# An antibody against the loop and strands of a bacterial phosphoesterase

An arginine, set in a loop between two tryptophans, was the most distinctive residue of this site on a bacterial phosphoesterase. The binder was an antibody Fv. No experiment tested what follows: structures and outcomes alike were model predictions.

Target sequence: MRVAVFSDTHDRFPLGLAERFSVGSADEIWHLGDVCEPSGLVEFEQLGVPLRVVQGNCDWDVRWPLSLTLERAGLRFYLTHIPPSPSEVRRDVHAVLHGHTHQPRDEMIGGLRWLNPGSASQPRGGSRAGFAWLEVEGGRLTRWERVLI

Starting design: VH: DVQLQESGPSLVKPSQTLSLTCSVTGDTEESGNWSWIRKFPGNRLEYMGYVNDFGKSFYNPSLKSRISITRDTSKNQYYLDLNSVTTEDTATYYCANLSEDYWGQGTLVTVSA VL: DIVLTQSPATLSVTPGNSVSLSCRASQSVKSGVHWYQQKSHESPRLLIKYASVRVSGIPSRFRGRGRGTRFRLSINSVETEDFGMYFCQQSYKKSLTFGGGTKLEIK

This is the structural model for those sequences.
């Protein structure tokens, strides 16, 4: 299965990004917070695949959860906006996905993978705007590939 | 697919505690806020509150002194306790996850002497 | 609490005609209004989220619009299956509230 992962759009959704997710055959879309105005998600909602959103700092829609724990292809993913400390993460989690910093991240800490797609619109730390493809199959995370916008 | 089902008594006496269980089954993702909503005679809906996956709750201020919403993650269930009920608490009670639009079938609870 | 005022309370319509249902918030809720349908003996069903986004599987005759304090649900060419209760609901604050409902009934 293939997931499009993006974050920290801050009311500045890149033109044509939903079409790129569709052409790229996204099976799901994960937004890791700081949408701000929910109307920016309309074109992503209309793609007809699941859209999962966690609440970030500028988000006002209280229907979005602060975090999600998702199981896909035998892996457990913890989605949140502000990265937790490693001691706060359940030991049965295989990867933490987060936003907030606006900087890409892919590192292993204590056997746990920490992933951030960076900001889709307001990158920091010299990074460029982007999103990521996440692929999973048969109990394995087979792809984490950041894509520039 | 996720299924929610309410269970509990259909009749409760005034001044007692109304206790309901919501059982969550199906291809569930551990996520979000698990809510209770009730519909009064006359079709008025009232949001009662939620419990989240971390055990934190939010309660409608109008019910705050009487309501408790809790979860047992090992049983994939969550619960409503409403203390000191009156006949005005007669309603159909729903459990729901509003972000995913999952609703139970609803259970009618009558509060009567 | 944010009060949602729905009007009219009852709307009688002949199938094939179009209707518009109103929801007014006591303060701005930005785009945070959602529309539910509830038929007799059924649970509520989400039709429109965030004022204007149809949920997957909802017929195109349902259309929502609005922002701030004023919201509308339009149903073009009402079908017999559309009769029932319609509720708006805000998610701008944790104390979620529903409107009083509009009953859509056959004329």
């Amino acid at each position: 299965m293939r997931v499009a992962v993006f974050s920290d759009t801050h009311d500045r959704f890149p033109l044509g990004l939903a079409e790129r997710f569709s052409v790229g055959s996204a099976d799901e879309i994960w937004h890791l917070g700081d949408v701000c105005e929910p109307s920016g998600l309309v074109e992503f909602e209309q793609l007809g695949v699941p859209l999962r959103v966690v609440q970030g700092n500028c988000d006002w829609d209280v229907r979005w959860p602060l975090s999600l724990t998702l199981e896909r292809a035998g892996l457990r993913f913890y989605l949140t906006h502000i990265p937790p400390s490693p001691s706060e993460v359940r030991r049965d989690v295989h990867a933490v996905l987060h936003g907030h910093t606006h900087q890409p991240r892919d590192e292993m800490i204590g056997g746990l993978r920490w992933l951030n797609p960076g900001s889709a619109s307001q990158p920091r730390g010299g990074s460029r705007a982007g999103f990521a493809w996440l692929e999973v199959e048969g109990g394995r995370l087979t792809r984490w590939e950041r894509v520039l916008i | 697919d996720v299924q929610l089902q309410e269970s509990g008594p259909s009749l409760v006496k005034p001044s007692q505690t109304l206790s309901l269980t919501c059982s969550v089954t199906g291809d569930t993702e551990e996520s979000g806020n698990w809510s209770w909503i009730r519909k009064f005679p006359g079709n008025r809906l009232e949001y009662m509150g939620y419990v989240n996956d971390f055990g934190k709750s939010f309660y409608n201020p109008s019910l705050k002194s009487r309501i408790s919403i809790t979860r047992d993650t090992s049983k994939n269930q969550y619960y409503l306790d409403l203390n000191s009920v009156t006949t005005e608490d007669t309603a159909t009670y729903y459990c729901a996850n509003l972000s995913e639009d999952y609703w139970g079938q609803g259970t009618l609870v009558t509060v009567s002497a | 609490d944010i009060v949602l005022t729905q009007s009219p309370a009852t709307l009688s319509v002949t199938p094939g005609n179009s209707v518009s249902l109103s929801c007014r918030a006591s303060q701005s809720v930005k785009s945070g209004v959602h529309w539910y349908q509830q038929k007799s003996h059924e649970s509520p069903r989400l039709l429109i989220k965030y004022a204007s986004v149809r949920v997957s599987g909802i017929p195109s005759r349902f259309r929502g619009r609005g922002r701030g304090t004023r919201f509308r649900l339009s149903i073009n060419s009402v079908e017999t299956e559309d009769f029932g209760m319609y509720f708006c609901q805000q998610s701008y604050k944790k104390s979620l509230t529903f409107g009083g409902g509009t009953k859509l009934e056959i004329k």

Numbering runs sequentially along each chain. H: and L: mark the binder's heavy and light chains, and unprefixed residues belong to the target.

The arginine, R63, lay in the loop from W60 to P65, which met both binder chains. The light chain also reached E37, P38, V42 and E45, while the heavy chain faced strands bearing R52, L70, R72 and Y78. Each step was compared with the baseline, the best design up to that point.

## The strand arginines

For H:E29Q+H:E30D, the predicted result was a large gain over the starting design. In CDR-H1, H:E29 had formed salt bridges with R52 and R72 and rested against L70, while H:E30 paired with R90. Afterwards H:Q29 only grazed T69, and H:D30 took over R52, R72 and L70. A short acid at this position may have suited the arginines better, though neither change was tried alone. Both entered the baseline.

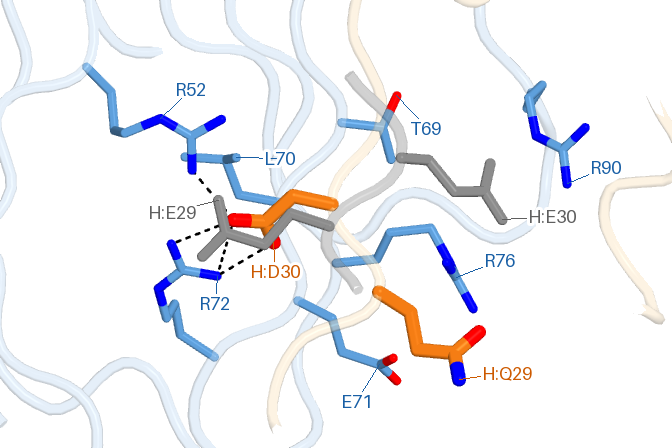
H:E29Q and H:E30D near target R52, L70, R72 and R90, with old side chains gray, new ones orange and target residues blue. These views use one predicted model apiece and draw its polar contacts as dashes; the text follows the consensus of the predictions, so the two can differ.

## The central loop and neighboring helix

For L:K49R+L:Q89Y, predicted affinity declined sharply. The framework arginine kept the lysine's salt bridge to E45. In CDR-L3, where glutamine had only brushed R63, tyrosine packed against it and formed a hydrogen bond. Contacts shifted elsewhere, with H:S31 no longer packing against T69, nor H:E100 against R52, but these shifts did not clearly explain the loss.

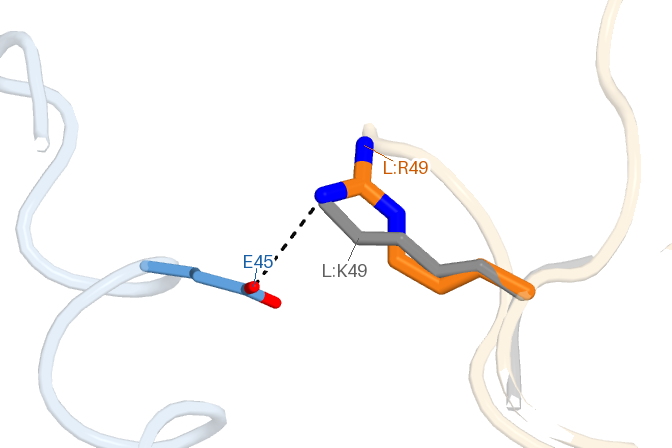
L:K49R beside target E45.

H:L98Q+L:S91K was a major predicted setback. H:L98 in CDR-H3 and L:S91 in CDR-L3 had both rested against R63, and the serine had hydrogen-bonded to D61 and, through its backbone, to V62. The variant had no reliable modelled placement. Lysine may have been too large for the serine's niche, or the leucine's nonpolar surface may have been missed.

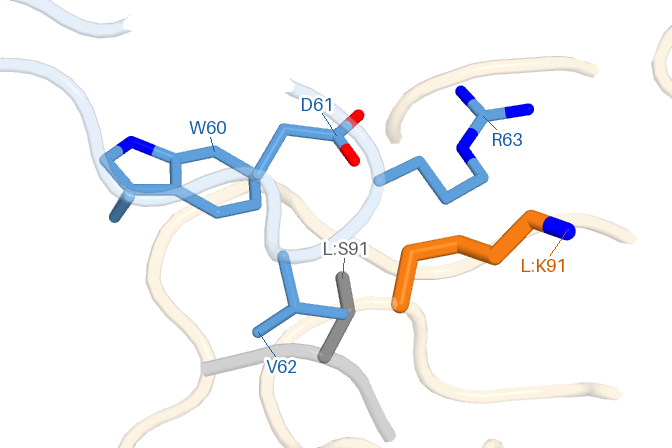
L:S91K with target W60, D61, V62 and R63.

Calculations indicated that H:D30E+H:L98P strongly disfavored complex formation. The changes lengthened the acid serving R52 and R72 and replaced the leucine against R63 with proline, which restricts backbone shape. Either could have been responsible, and the complex was too uncertain to reveal new contacts.

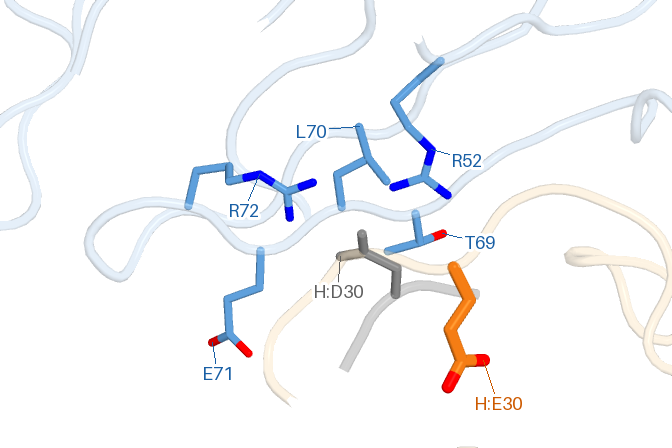
H:D30E, laid onto the earlier design's pose, near target R52, L70 and R72.

Following H:S99A+L:S95T, the binder was expected to bind more tightly. In CDR-H3, H:S99 had packed against R63, and alanine touched both R63 and W64. A small nonpolar side chain plausibly suited the indole and the arginine's hydrocarbon stem. Neither serine nor threonine at L:95 made lasting target contact, although an indirect contribution remained possible. Both changes joined the baseline.

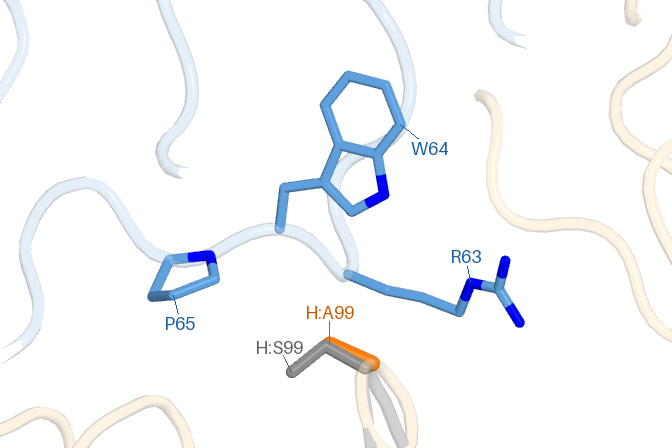
H:S99A beside target R63, W64 and P65.

For H:N33W+L:Y50R, the modelled result was a large loss. H:N33 in CDR-H1 had lain against P65. L:Y50 in CDR-L2 had packed against P38, W60 and D61 and hydrogen-bonded to D61, R63 and W64. No dependable binding arrangement emerged. Arginine probably could not replace that combination of ring and hydroxyl, and tryptophan may have disturbed the fit at P65.

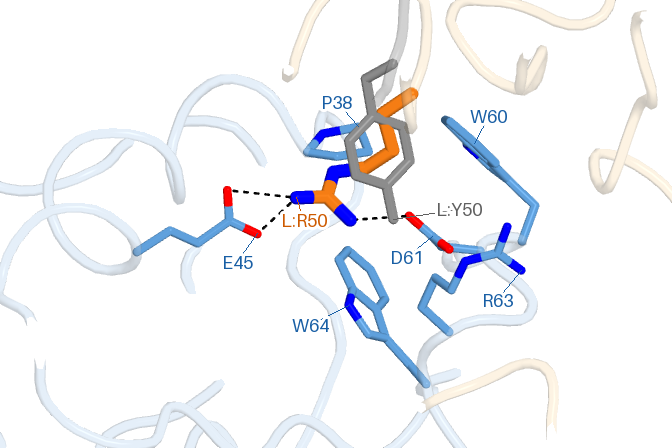
L:Y50R among target P38, W60, D61, R63 and W64.

For L:G32S+L:V53A, computed affinity fell steeply. In CDR-L1, the glycine's faint contact with W60 gave way to an equally faint one between serine and P38. In CDR-L2, alanine still touched V42, with less nonpolar surface to offer than valine. L:K30 moved from W60 to E37, and H:S31 lost its backbone-to-backbone hydrogen bond with T69, suggesting that the whole binder sat differently.

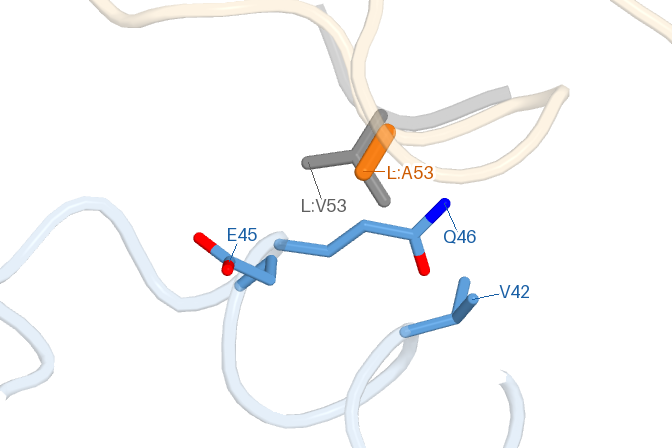
L:V53A near target V42, E45 and Q46, with the old binder laid onto the new pose.

## The strands and the loop's edges

H:D53H+L:S31I amounted to a severe predicted setback. Histidine in CDR-H2 kept the aspartate's hydrogen bond to S67 and added packing against Y78. Isoleucine in CDR-L1 exchanged the serine's hydrogen bond to E37 for packing against E37, P38, S39 and W60. Covering a carboxylate without offering it a polar partner may have cost more than the added packing returned.

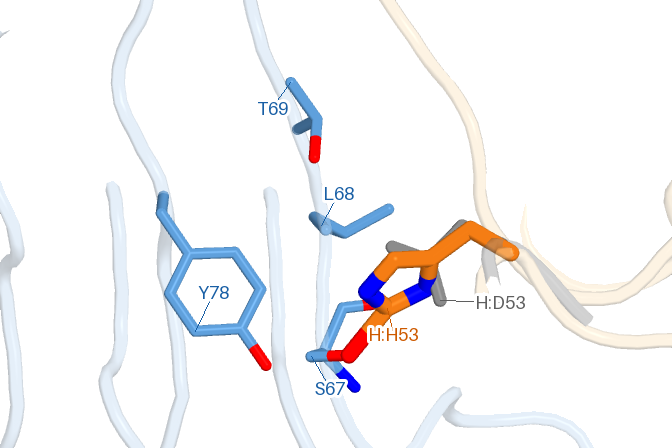
H:D53H near target S67, L68, T69 and Y78.

The models indicated that H:D30N+H:G32P weighed heavily against binding. Asparagine still touched R52 and hydrogen-bonded to R72, but a neutral amide could not retain the salt bridges. Proline packed against P65, which glycine had only skimmed, while H:N33 lost that contact and H:S31 lost its hydrogen bonds to the T69 backbone. Both the missing charge and a reshaped CDR-H1 were plausible causes.

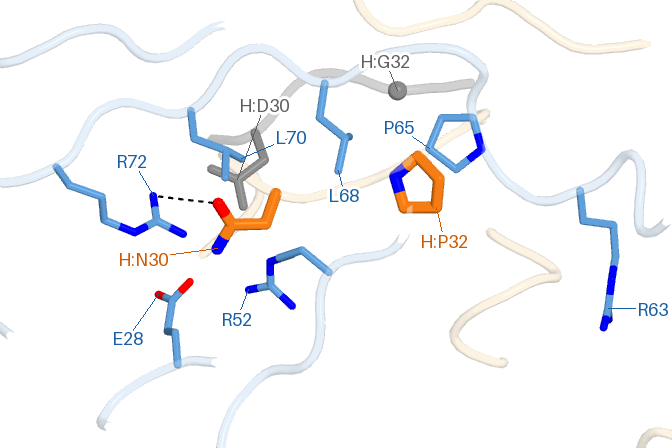
H:D30N and H:G32P near target R52, P65, L70 and R72.

With H:D30E+L:Y92H, the binder was predicted to bind far less tightly. Glutamate kept the aspartate's charge but made no lasting target contact, giving up R52, R72 and L70. In CDR-L3, histidine packed against W60 as tyrosine had, although L:Y50 lost its own contact with that ring. The lost salt bridges suggested that side-chain length mattered at H:30, without excluding a cost from the histidine.

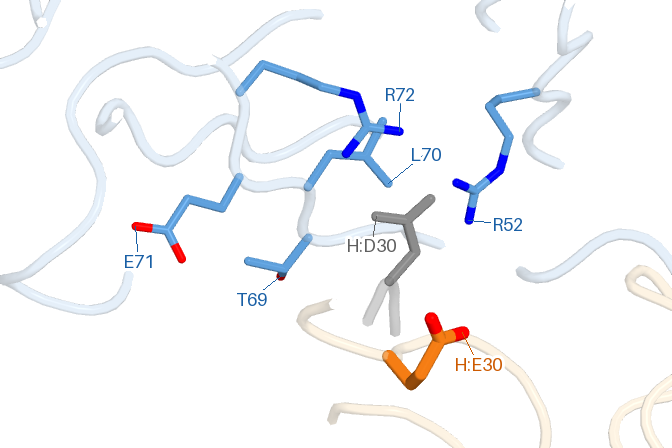
H:D30E near target R52, L70 and R72.

## The loop from W60 to P65

For H:N33Q+L:S91H, the computed outcome was a large loss relative to the baseline. The amide against P65 grew longer, and a ring replaced the serine nestled against D61, V62 and R63. The binder could not be placed with confidence, so crowding was only a possible explanation.

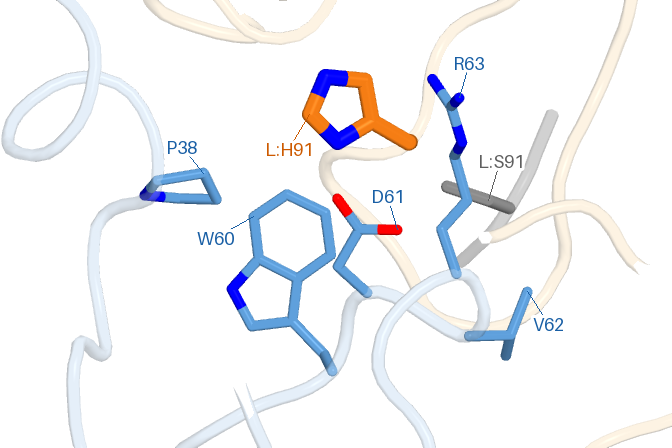
L:S91H with target P38, W60, D61, V62 and R63.

For H:N33I+L:S91R, predicted affinity dropped greatly. Isoleucine removed the amide beside P65, and arginine replaced the hydroxyl near D61, again leaving no trustworthy complex. Although D61 offered an opposite charge, arginine, like lysine and histidine, may have been too bulky here. Each of those replacements, however, had come with a heavy-chain change.

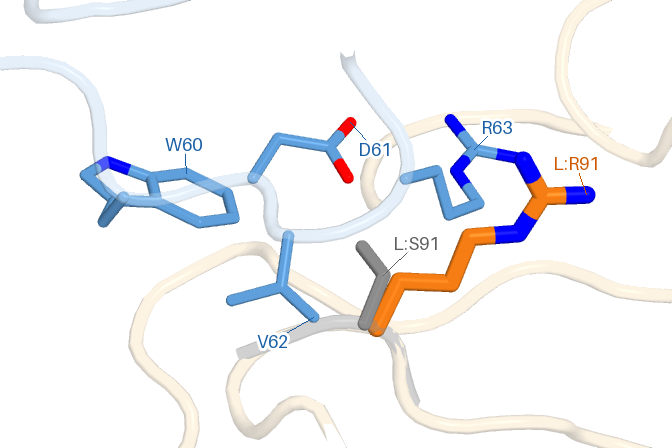
L:S91R, laid onto the earlier design's pose, near target W60, D61, V62 and R63.

H:N33P+H:D53Q was a substantial setback in the calculations. Proline lost the asparagine's contact with P65. Glutamine hydrogen-bonded to the backbone of S67, the residue the aspartate had bound, and packed against L68. H:S31 again lost its hydrogen bonds to T69, suggesting that CDR-H1 had slipped from the strand.

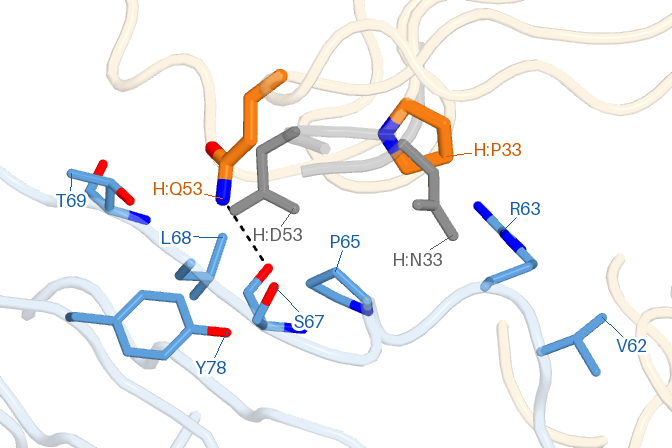
H:D53Q and H:N33P near target P65, S67, L68 and T69.

Modelling indicated that L:G32Y+L:Y92P strongly disfavored the complex. The glycine had barely reached W60, and the tyrosine had packed against it. No credible arrangement was found for the variant. A ring at L:32 may have lacked room, while proline removed an aromatic partner of W60 and could have bent CDR-L3.

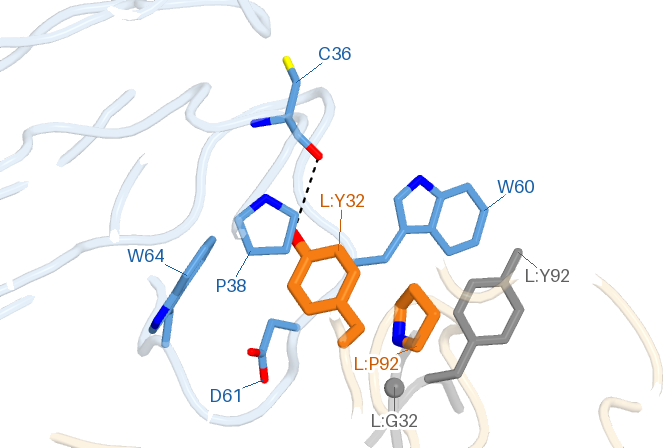
L:G32Y and L:Y92P near target P38, W60, D61 and W64.

## The interface as a whole

The best design carried H:E29Q+H:E30D+H:S99A+L:S95T. Its modelled interface was confident, and its predicted binding was far better than that of the starting design.

Final design: VH: DVQLQESGPSLVKPSQTLSLTCSVTGDTQDSGNWSWIRKFPGNRLEYMGYVNDFGKSFYNPSLKSRISITRDTSKNQYYLDLNSVTTEDTATYYCANLAEDYWGQGTLVTVSA VL: DIVLTQSPATLSVTPGNSVSLSCRASQSVKSGVHWYQQKSHESPRLLIKYASVRVSGIPSRFRGRGRGTRFRLSINSVETEDFGMYFCQQSYKKTLTFGGGTKLEIK

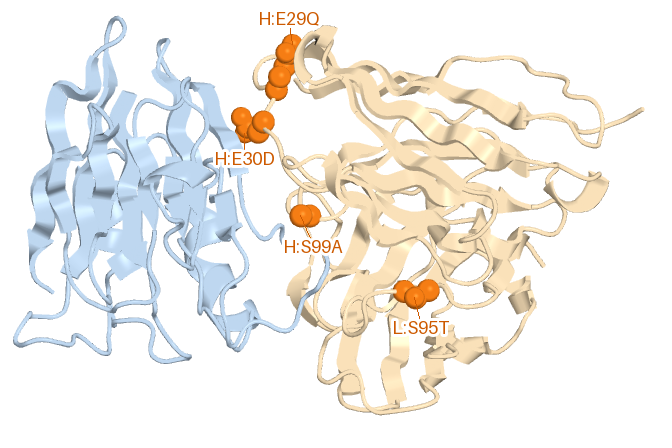
The final complex, with the target pale blue, the binder pale orange and side chains that differ from the start as orange spheres.

Along the strands, the predictions favored a short acid at H:30 for R52 and R72, with H:E100 also pairing with R52. The best design held H:S31 against the T69 backbone, H:D53 on S67 and H:F54 on Y78.

At the central loop, they favored small side chains at L:91 and H:99, leucine at H:98 against R63, asparagine at H:33 against P65, and tyrosines at L:50 and L:92 against W60. At the rim, L:S31 and L:R67 gave E37 polar partners, L:K49 paired with E45, and L:V53 covered V42.

Because changes came in pairs, these preferences remained inferences. The predictions argued against lengthening or neutralizing H:D30, adding bulk at L:91 or L:32, placing proline in the contacting loops, and trading an established hydrogen bond for more packing.